The target is a DUF4097 domain-containing protein from Weissella cibaria.

Target sequence: MRLENVTGDTVKSEAENGATRLQNVTLKSAHITTDNGQVKLNNTTLTEMSDVTAENGQVVLQGVTAPGITIKTDSGYLTAQGFDLPAGAKDYQTGDQNKALHVQTTNGMIQLKK

Starting nanobody (both chains are numbered sequentially): EVQLVESGGGLVQPGGSLRLSCTASGMISRIYIMGWYRQAPGNQRELAATILELGITYYADSVKGRFTISRDKNTVYLQMNSLKPEDTAVYYCHLRARVPGYGIGDYWGQGTQVTVSS

Predicted complex (target, then binder):
Amino acid sequence: MRLENVTGDTVKSEAENGATRLQNVTLKSAHITTDNGQVKLNNTTLTEMSDVTAENGQVVLQGVTAPGITIKTDSGYLTAQGFDLPAGAKDYQTGDQNKALHVQTTNGMIQLKK
Amino acid sequence: EVQLVESGGGLVQPGGSLRLSCTASGMISRIYIMGWYRQAPGNQRELAATILELGITYYADSVKGRFTISRDKNTVYLQMNSLKPEDTAVYYCHLRARVPGYGIGDYWGQGTQVTVSS
């Protein structure tokens, strides 16, 4: 799934191997699930609770505006630029968790960039 | 074919408690999300609580602090405490799962009625 320059309400994407890319998008919420696909959110605003789940895929969040962000991995690793991420952390959260973008992976990496 | 069986609804007085349960069965290779939605008469269905595969939980503002979602394997629970008349609704179990041959999809239970009344 690929969305560019879109303003909308709720988006749902469910794909085992397909890539998901949101660029210059404003939504209330997004619900994205993939096993091996890459998920990239770039210059994207989310105003309500959203979730991204990837098993082995990589998730890249760049220029994301949301009331909060929660990232968590079981066996992957987290990188952050412009955020206070403790060394070796398997999870990180900031802002309003109840309306946050929740991102989780099993083995995939999560990159959080401003 | 995936089936969700809900139980635990009923009639309770204000301030009371109920525990909903929902068991997913069928050919499921992986569960990504389980949750509870509710729909009062004349309203749209709304998310009440959700639990992600790694244990991340979310609660609607209207139930936060009173409801607790938990999961054990293919069963999701909703402990509902300090119930109010405004919690009266049909509660639907929600599942996002991978099913062999069909990929990733969303599945819904038939609903269980919760009525909070004097």

All structures and binding outcomes here are computed predictions, not measurements.

## Mutant 1

R96V/R98P replaces two CDR3 arginines that form salt bridges with target E14 and D35, respectively. Predicted affinity is much lower, with no reliable binding pose. Removing both positive charges beside these acids may be responsible, and proline also constrains the backbone.

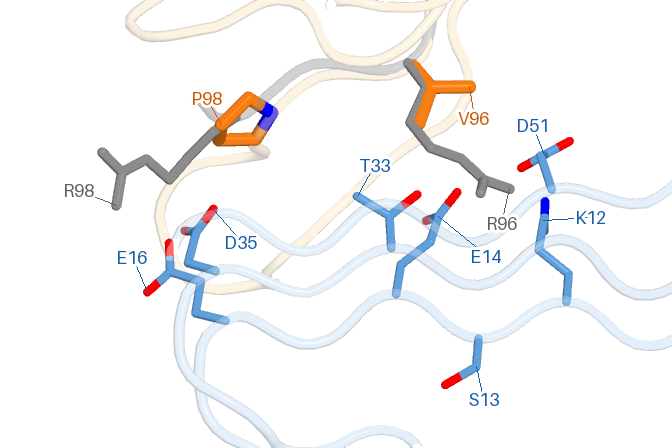
R96V/R98P overlaid on the earlier pose near target E14 and D35, with old side chains gray, new ones orange and target residues blue. The close-ups each come from a single predicted structure, whose polar contacts are dashed; a bond that most other predictions lack is treated as absent in the text.

## Mutant 2

In Y32H/I56S/I104E/D106R, the original residues contact target D35, K72, E14 and K12, respectively. The set is predicted to weaken binding greatly, leaving the pose uncertain. Charge may matter: E104 would face target acids, and R106 a lysine.

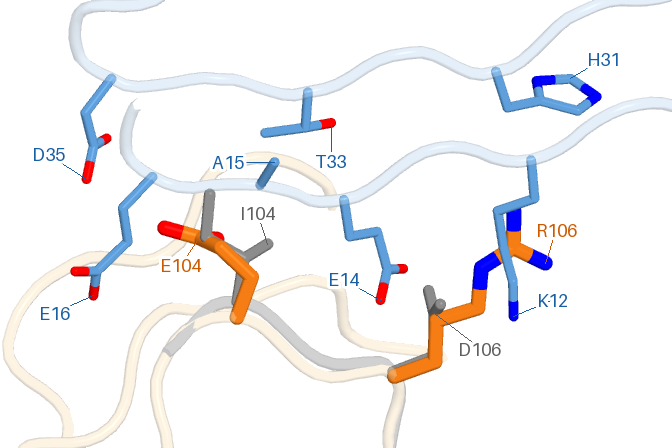
I104E/D106R overlaid on the earlier pose near target K12, E14 and E16.

## Mutant 3

Y58V/R96H/G103Y/G105K changes Y58, which rests on target M49 and N98, along with R96 and two CDR3 glycines that graze target E16 and E14. Predicted affinity is far lower. Without a dependable pose, lost contacts cannot be distinguished from a distorted loop.

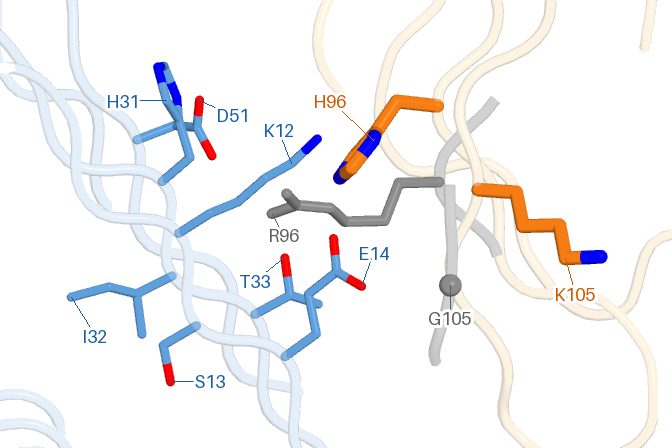
R96H/G105K near target K12, E14 and T33.

## Mutant 4

I33V/L54I/I56Y/R96G alters I33, which skims target D51, the E14 partner R96, and two CDR2 residues lying against target K72. Predicted affinity is again much lower, and no convincing pose emerges. Reshaping CDR2 while deleting the R96 side chain may disturb two contact patches at once.

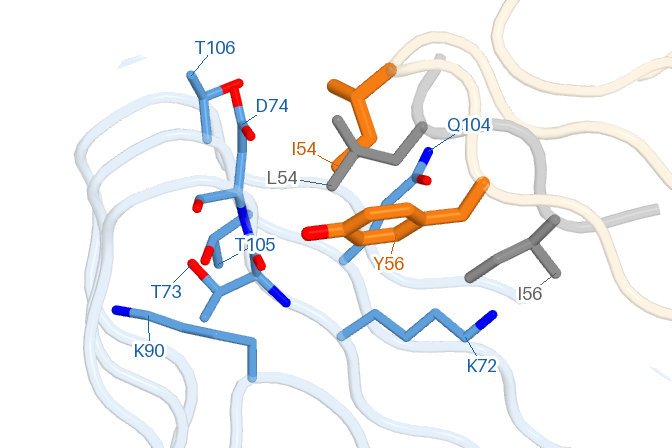
L54I/I56Y near target K72 and Q104.

## Mutant 5

R30S/Y32R/Y58F/I104L changes residues touching target E55, D35, M49 and E14, respectively. Together they are predicted to weaken binding severely. The model cannot place the binder reliably, and with all three loops altered, the cause is unclear.

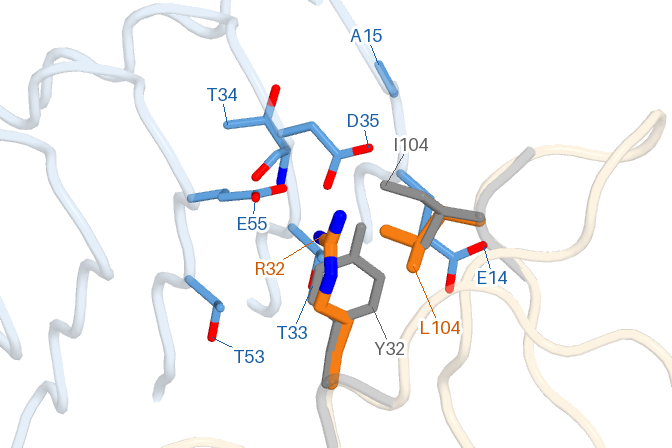
I104L/Y32R overlaid on the earlier pose near target E14, T33 and D35.

## Mutant 6

E53A/Y59T/R96N/G105S replaces R96, two residues with only glancing contacts (E53 and G105), and Y59, whose backbone hydrogen-bonds to target N98. Predicted affinity is about the same, so the starting nanobody remains the best design so far.

T59 keeps the backbone bond, A53 adds one to target Q104, and N96 hydrogen-bonds to target E14 and T33. A suitable neutral hydrogen-bonding group can apparently stand in for R96, at least alongside these replacements.

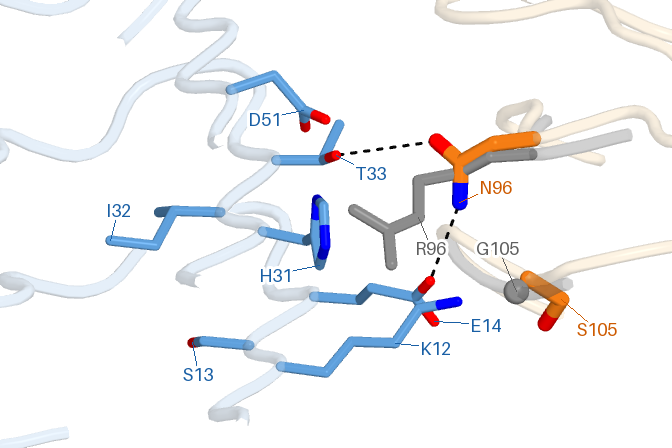
R96N/G105S near target E14 and T33.

## Mutant 7

Y32L/T50R/L54F/R96K changes Y32 and R96, both against target T33, plus T50 near target M49 and L54 against target K72 and Q104. Predicted affinity is far lower, with no trustworthy pose. Keeping a positive charge at 96 is not enough to preserve this combination.

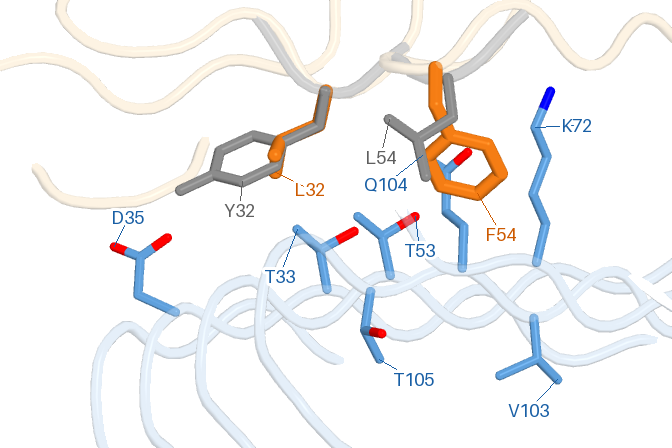
L54F/Y32L overlaid on the earlier pose near target T33, D35 and K72.

## Mutant 8

R30S/L52F replaces a CDR1 arginine bonded to target E55 and T106, and a CDR2 leucine touching target Q104. The pair is predicted to strengthen binding greatly and becomes the best design so far.

S30 makes no lasting contact, while F52 reaches target M49, D51, H102 and Q104. Framework D61 trades its hydrogen bond to target N98 for a salt bridge with K99. The broad aromatic ring plausibly fills space that leucine leaves open, though neither replacement is tested alone.

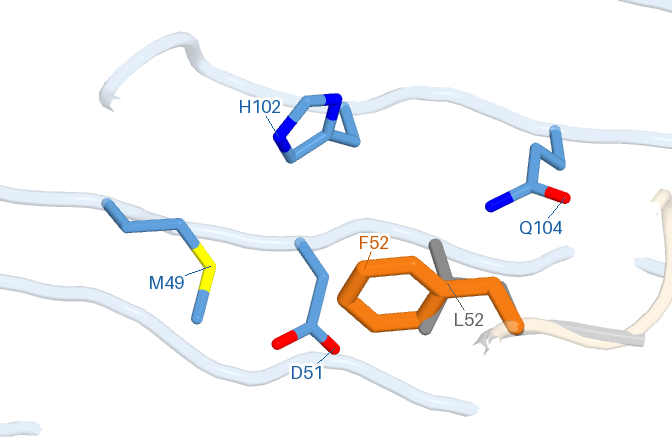
L52F among target M49, D51, H102 and Q104.

## Mutant 9

Building on mutant 8, L54Q/R96Y replaces the leucine against target K72, T73 and Q104 and the arginine paired with target E14. Predicted affinity is much lower, and the pose is unresolved. Glutamine may pack less well, and a rigid ring at 96 may not fit.

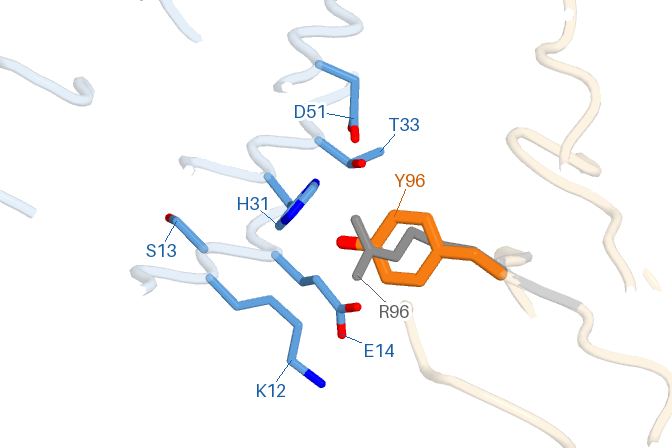
R96Y overlaid on the earlier pose near target E14 and T33.

## Mutant 10

I33L/R98Y changes I33, at the edge of target D51, and R98, now bridging target E16 and D35. This is predicted to weaken binding sharply, without a credible pose. Lost charge pairing is a likely cause, although L33 could contribute.

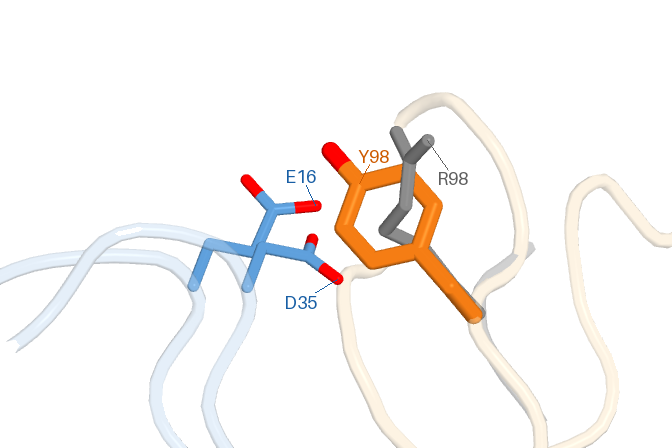
R98Y overlaid on the earlier pose near target E16 and D35.

## Mutant 11

Y32S/Y58F alters two tyrosines: Y32 contacts target T33, D35 and E55, and Y58 contacts target M49 and N98. Predicted affinity is far lower, and placement is uncertain. Losing the ring at 32 is the larger chemical change, but the missing hydroxyl at 58 may also matter.

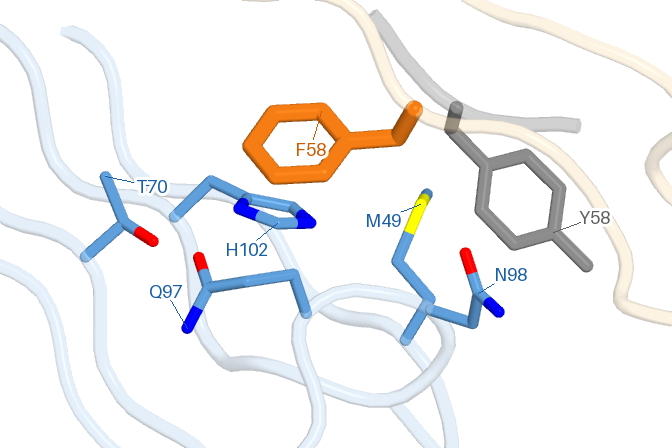
Y58F near target M49 and N98.

## Mutant 12

R98I/G105R replaces the arginine between target E16 and D35 and a glycine grazing target E14. Predicted affinity is lower. The binder shifts: I98 touches target E55, R105 pairs with target E16, and F52 loses target D51 and Q104. Relocating the charge seems not to compensate for leaving D35 unpaired.

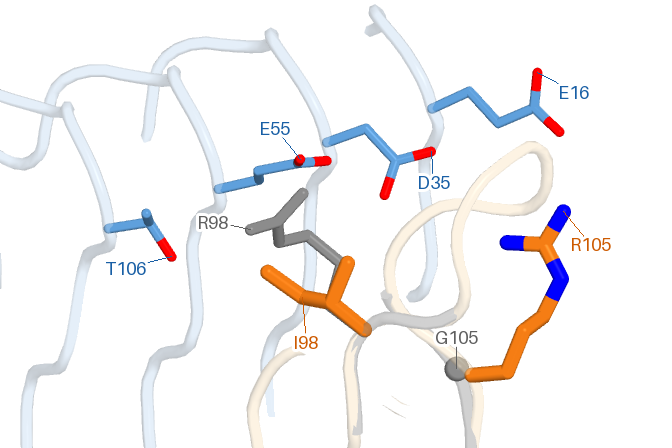
R98I/G105R near target E16, D35 and E55, with the old binder overlaid on the new pose.

## Mutant 13

E53R/L54F changes E53, near the like-charged target E55, and L54, whose backbone hydrogen-bonds to target K72 and Q104. The pair is predicted to weaken binding markedly.

R53 makes only faint contacts. F54 still touches target K72 but loses both backbone bonds, and I56 loses target K72 and H102. The bulkier residues may push CDR2 out of position.

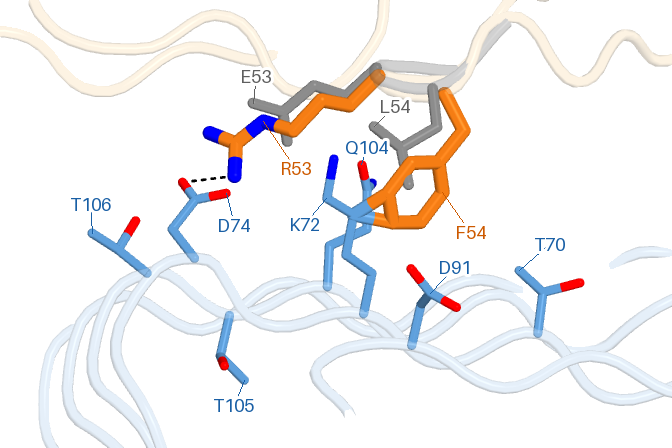
L54F/E53R near target K72, D74 and Q104, with the old binder overlaid on the new pose.

## Mutant 14

I56L/Y58A/Y59R/G103A changes I56, against target K72, H102 and Q104, both tyrosines beside target N98, and the glycine near target E16. Predicted affinity is higher, making this the best design so far.

In a shifted pose, L56 only brushes the target, A58 and R59 keep their N98 contacts, and A103 meets target E16. Binder E53 pairs with target K72, and framework L47 reaches target M49. These gains may outweigh the losses, but no single replacement can be credited.

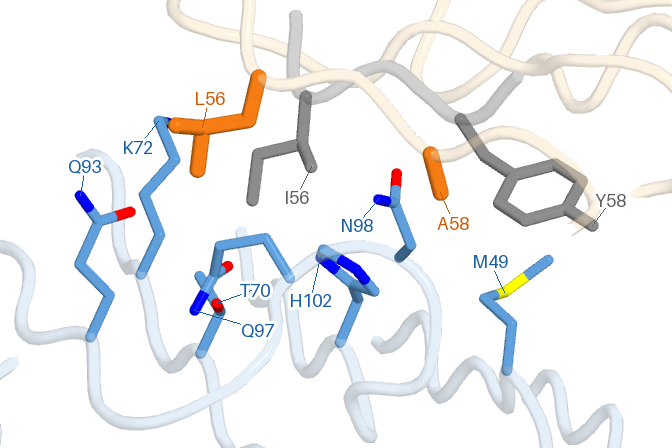
I56L/Y58A near target M49, T70, K72 and N98.

## Mutant 15

Made from mutant 14, E53L/A58Y/R59Y/A103G restores three original residues, at positions contacting target N98 and E16. It also replaces E53, which pairs with target K72 but lies near the acidic D74. The combination is predicted to strengthen binding and becomes the best design so far.

The pose shifts again. L53 packs against target T53, Y58 regains target M49, Y32 rests on target T33 and E55, and S30 hydrogen-bonds to E55. Leucine may suit threonine's methyl group while avoiding charge repulsion, though the reversions could contribute too.

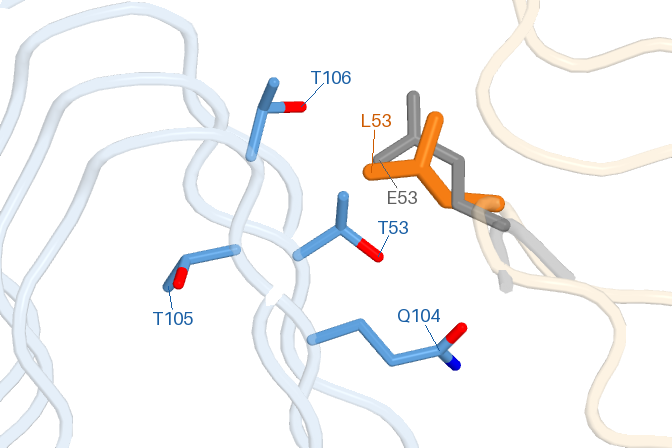
E53L near target T53 and Q104, with the old binder overlaid on the new pose.

## Mutant 16

Starting from mutant 15, T57H/R98N/I104Y/D106N changes T57, which skims target N98, I104 on target E14 and T33, and the salt-bridge partners of target D35 and K12. Predicted affinity is much lower.

Y104 spreads across target A15 and D35 as well, and N106 hydrogen-bonds to target E14, but N98 hardly reaches D35. The added contacts apparently cannot offset the lost salt bridges.

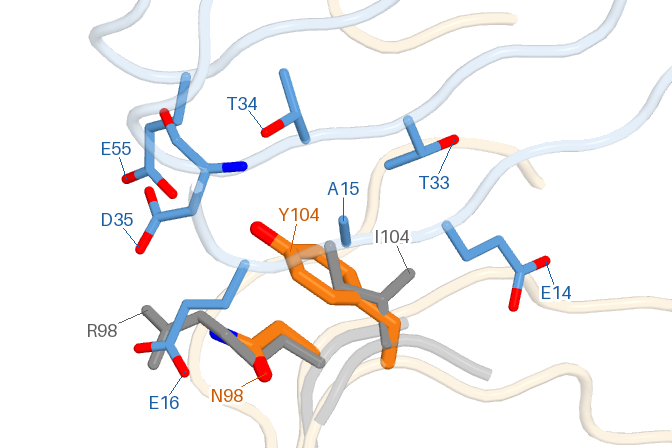
I104Y/R98N near target E14, T33 and D35.

## Mutant 17

Y32H/L53I/L54M/Y58F replaces residues resting on target E55, T53, K72 and M49, respectively. Predicted affinity is far lower, with no dependable pose. Each replacement is fairly conservative, suggesting that exact shape or hydrogen bonding matters at one or more of these positions.

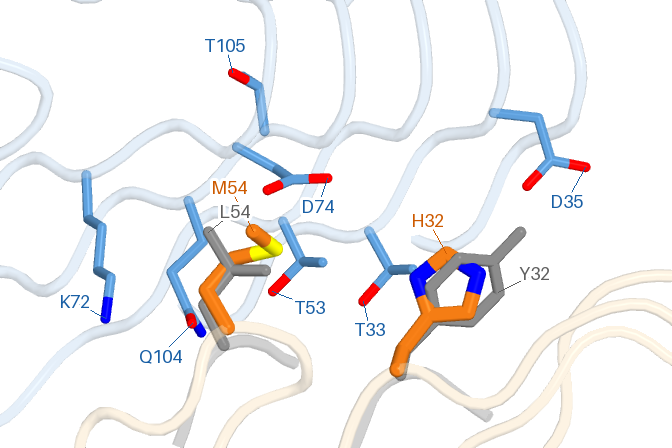
L54M/Y32H near target T33, K72 and Q104.

## What the predictions favor

The best design overall is mutant 15, which carries R30S/L52F/E53L/I56L relative to the start. Its predicted affinity is much higher, and its interface is modelled with confidence.

Final sequence: EVQLVESGGGLVQPGGSLRLSCTASGMISSIYIMGWYRQAPGNQRELAATIFLLGLTYYADSVKGRFTISRDKNTVYLQMNSLKPEDTAVYYCHLRARVPGYGIGDYWGQGTQVTVSS

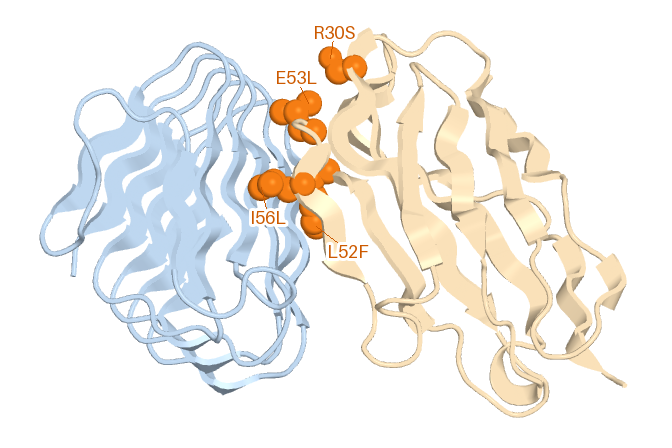
The final complex, with the target pale blue, the binder pale orange and side chains differing from the start as orange spheres.

In CDR2, the predictions favor nonpolar packing: an aromatic F52 over target M49, D51 and H102, and leucines at 53, 54 and 56 against target T53, T70, K72 and Q104. Backbone hydrogen bonds from binder positions 54 and 59 hold this side, and 58 and 59 tolerate some variation. In CDR1, tyrosine suits position 32, over target T33, T53 and E55, while serine suffices at 30.

In CDR3, they favor complementary charges, with R98 facing target D35 and D106 facing target K12, and I104 packed over target E14 and T33. Position 96 appears to need well-placed hydrogen bonds to E14 and T33, from arginine or possibly asparagine.

The predictions argue against replacing Y32, L54, R98, I104 or D106. Every mutant altering one of them has lower predicted affinity, although each carries other replacements too.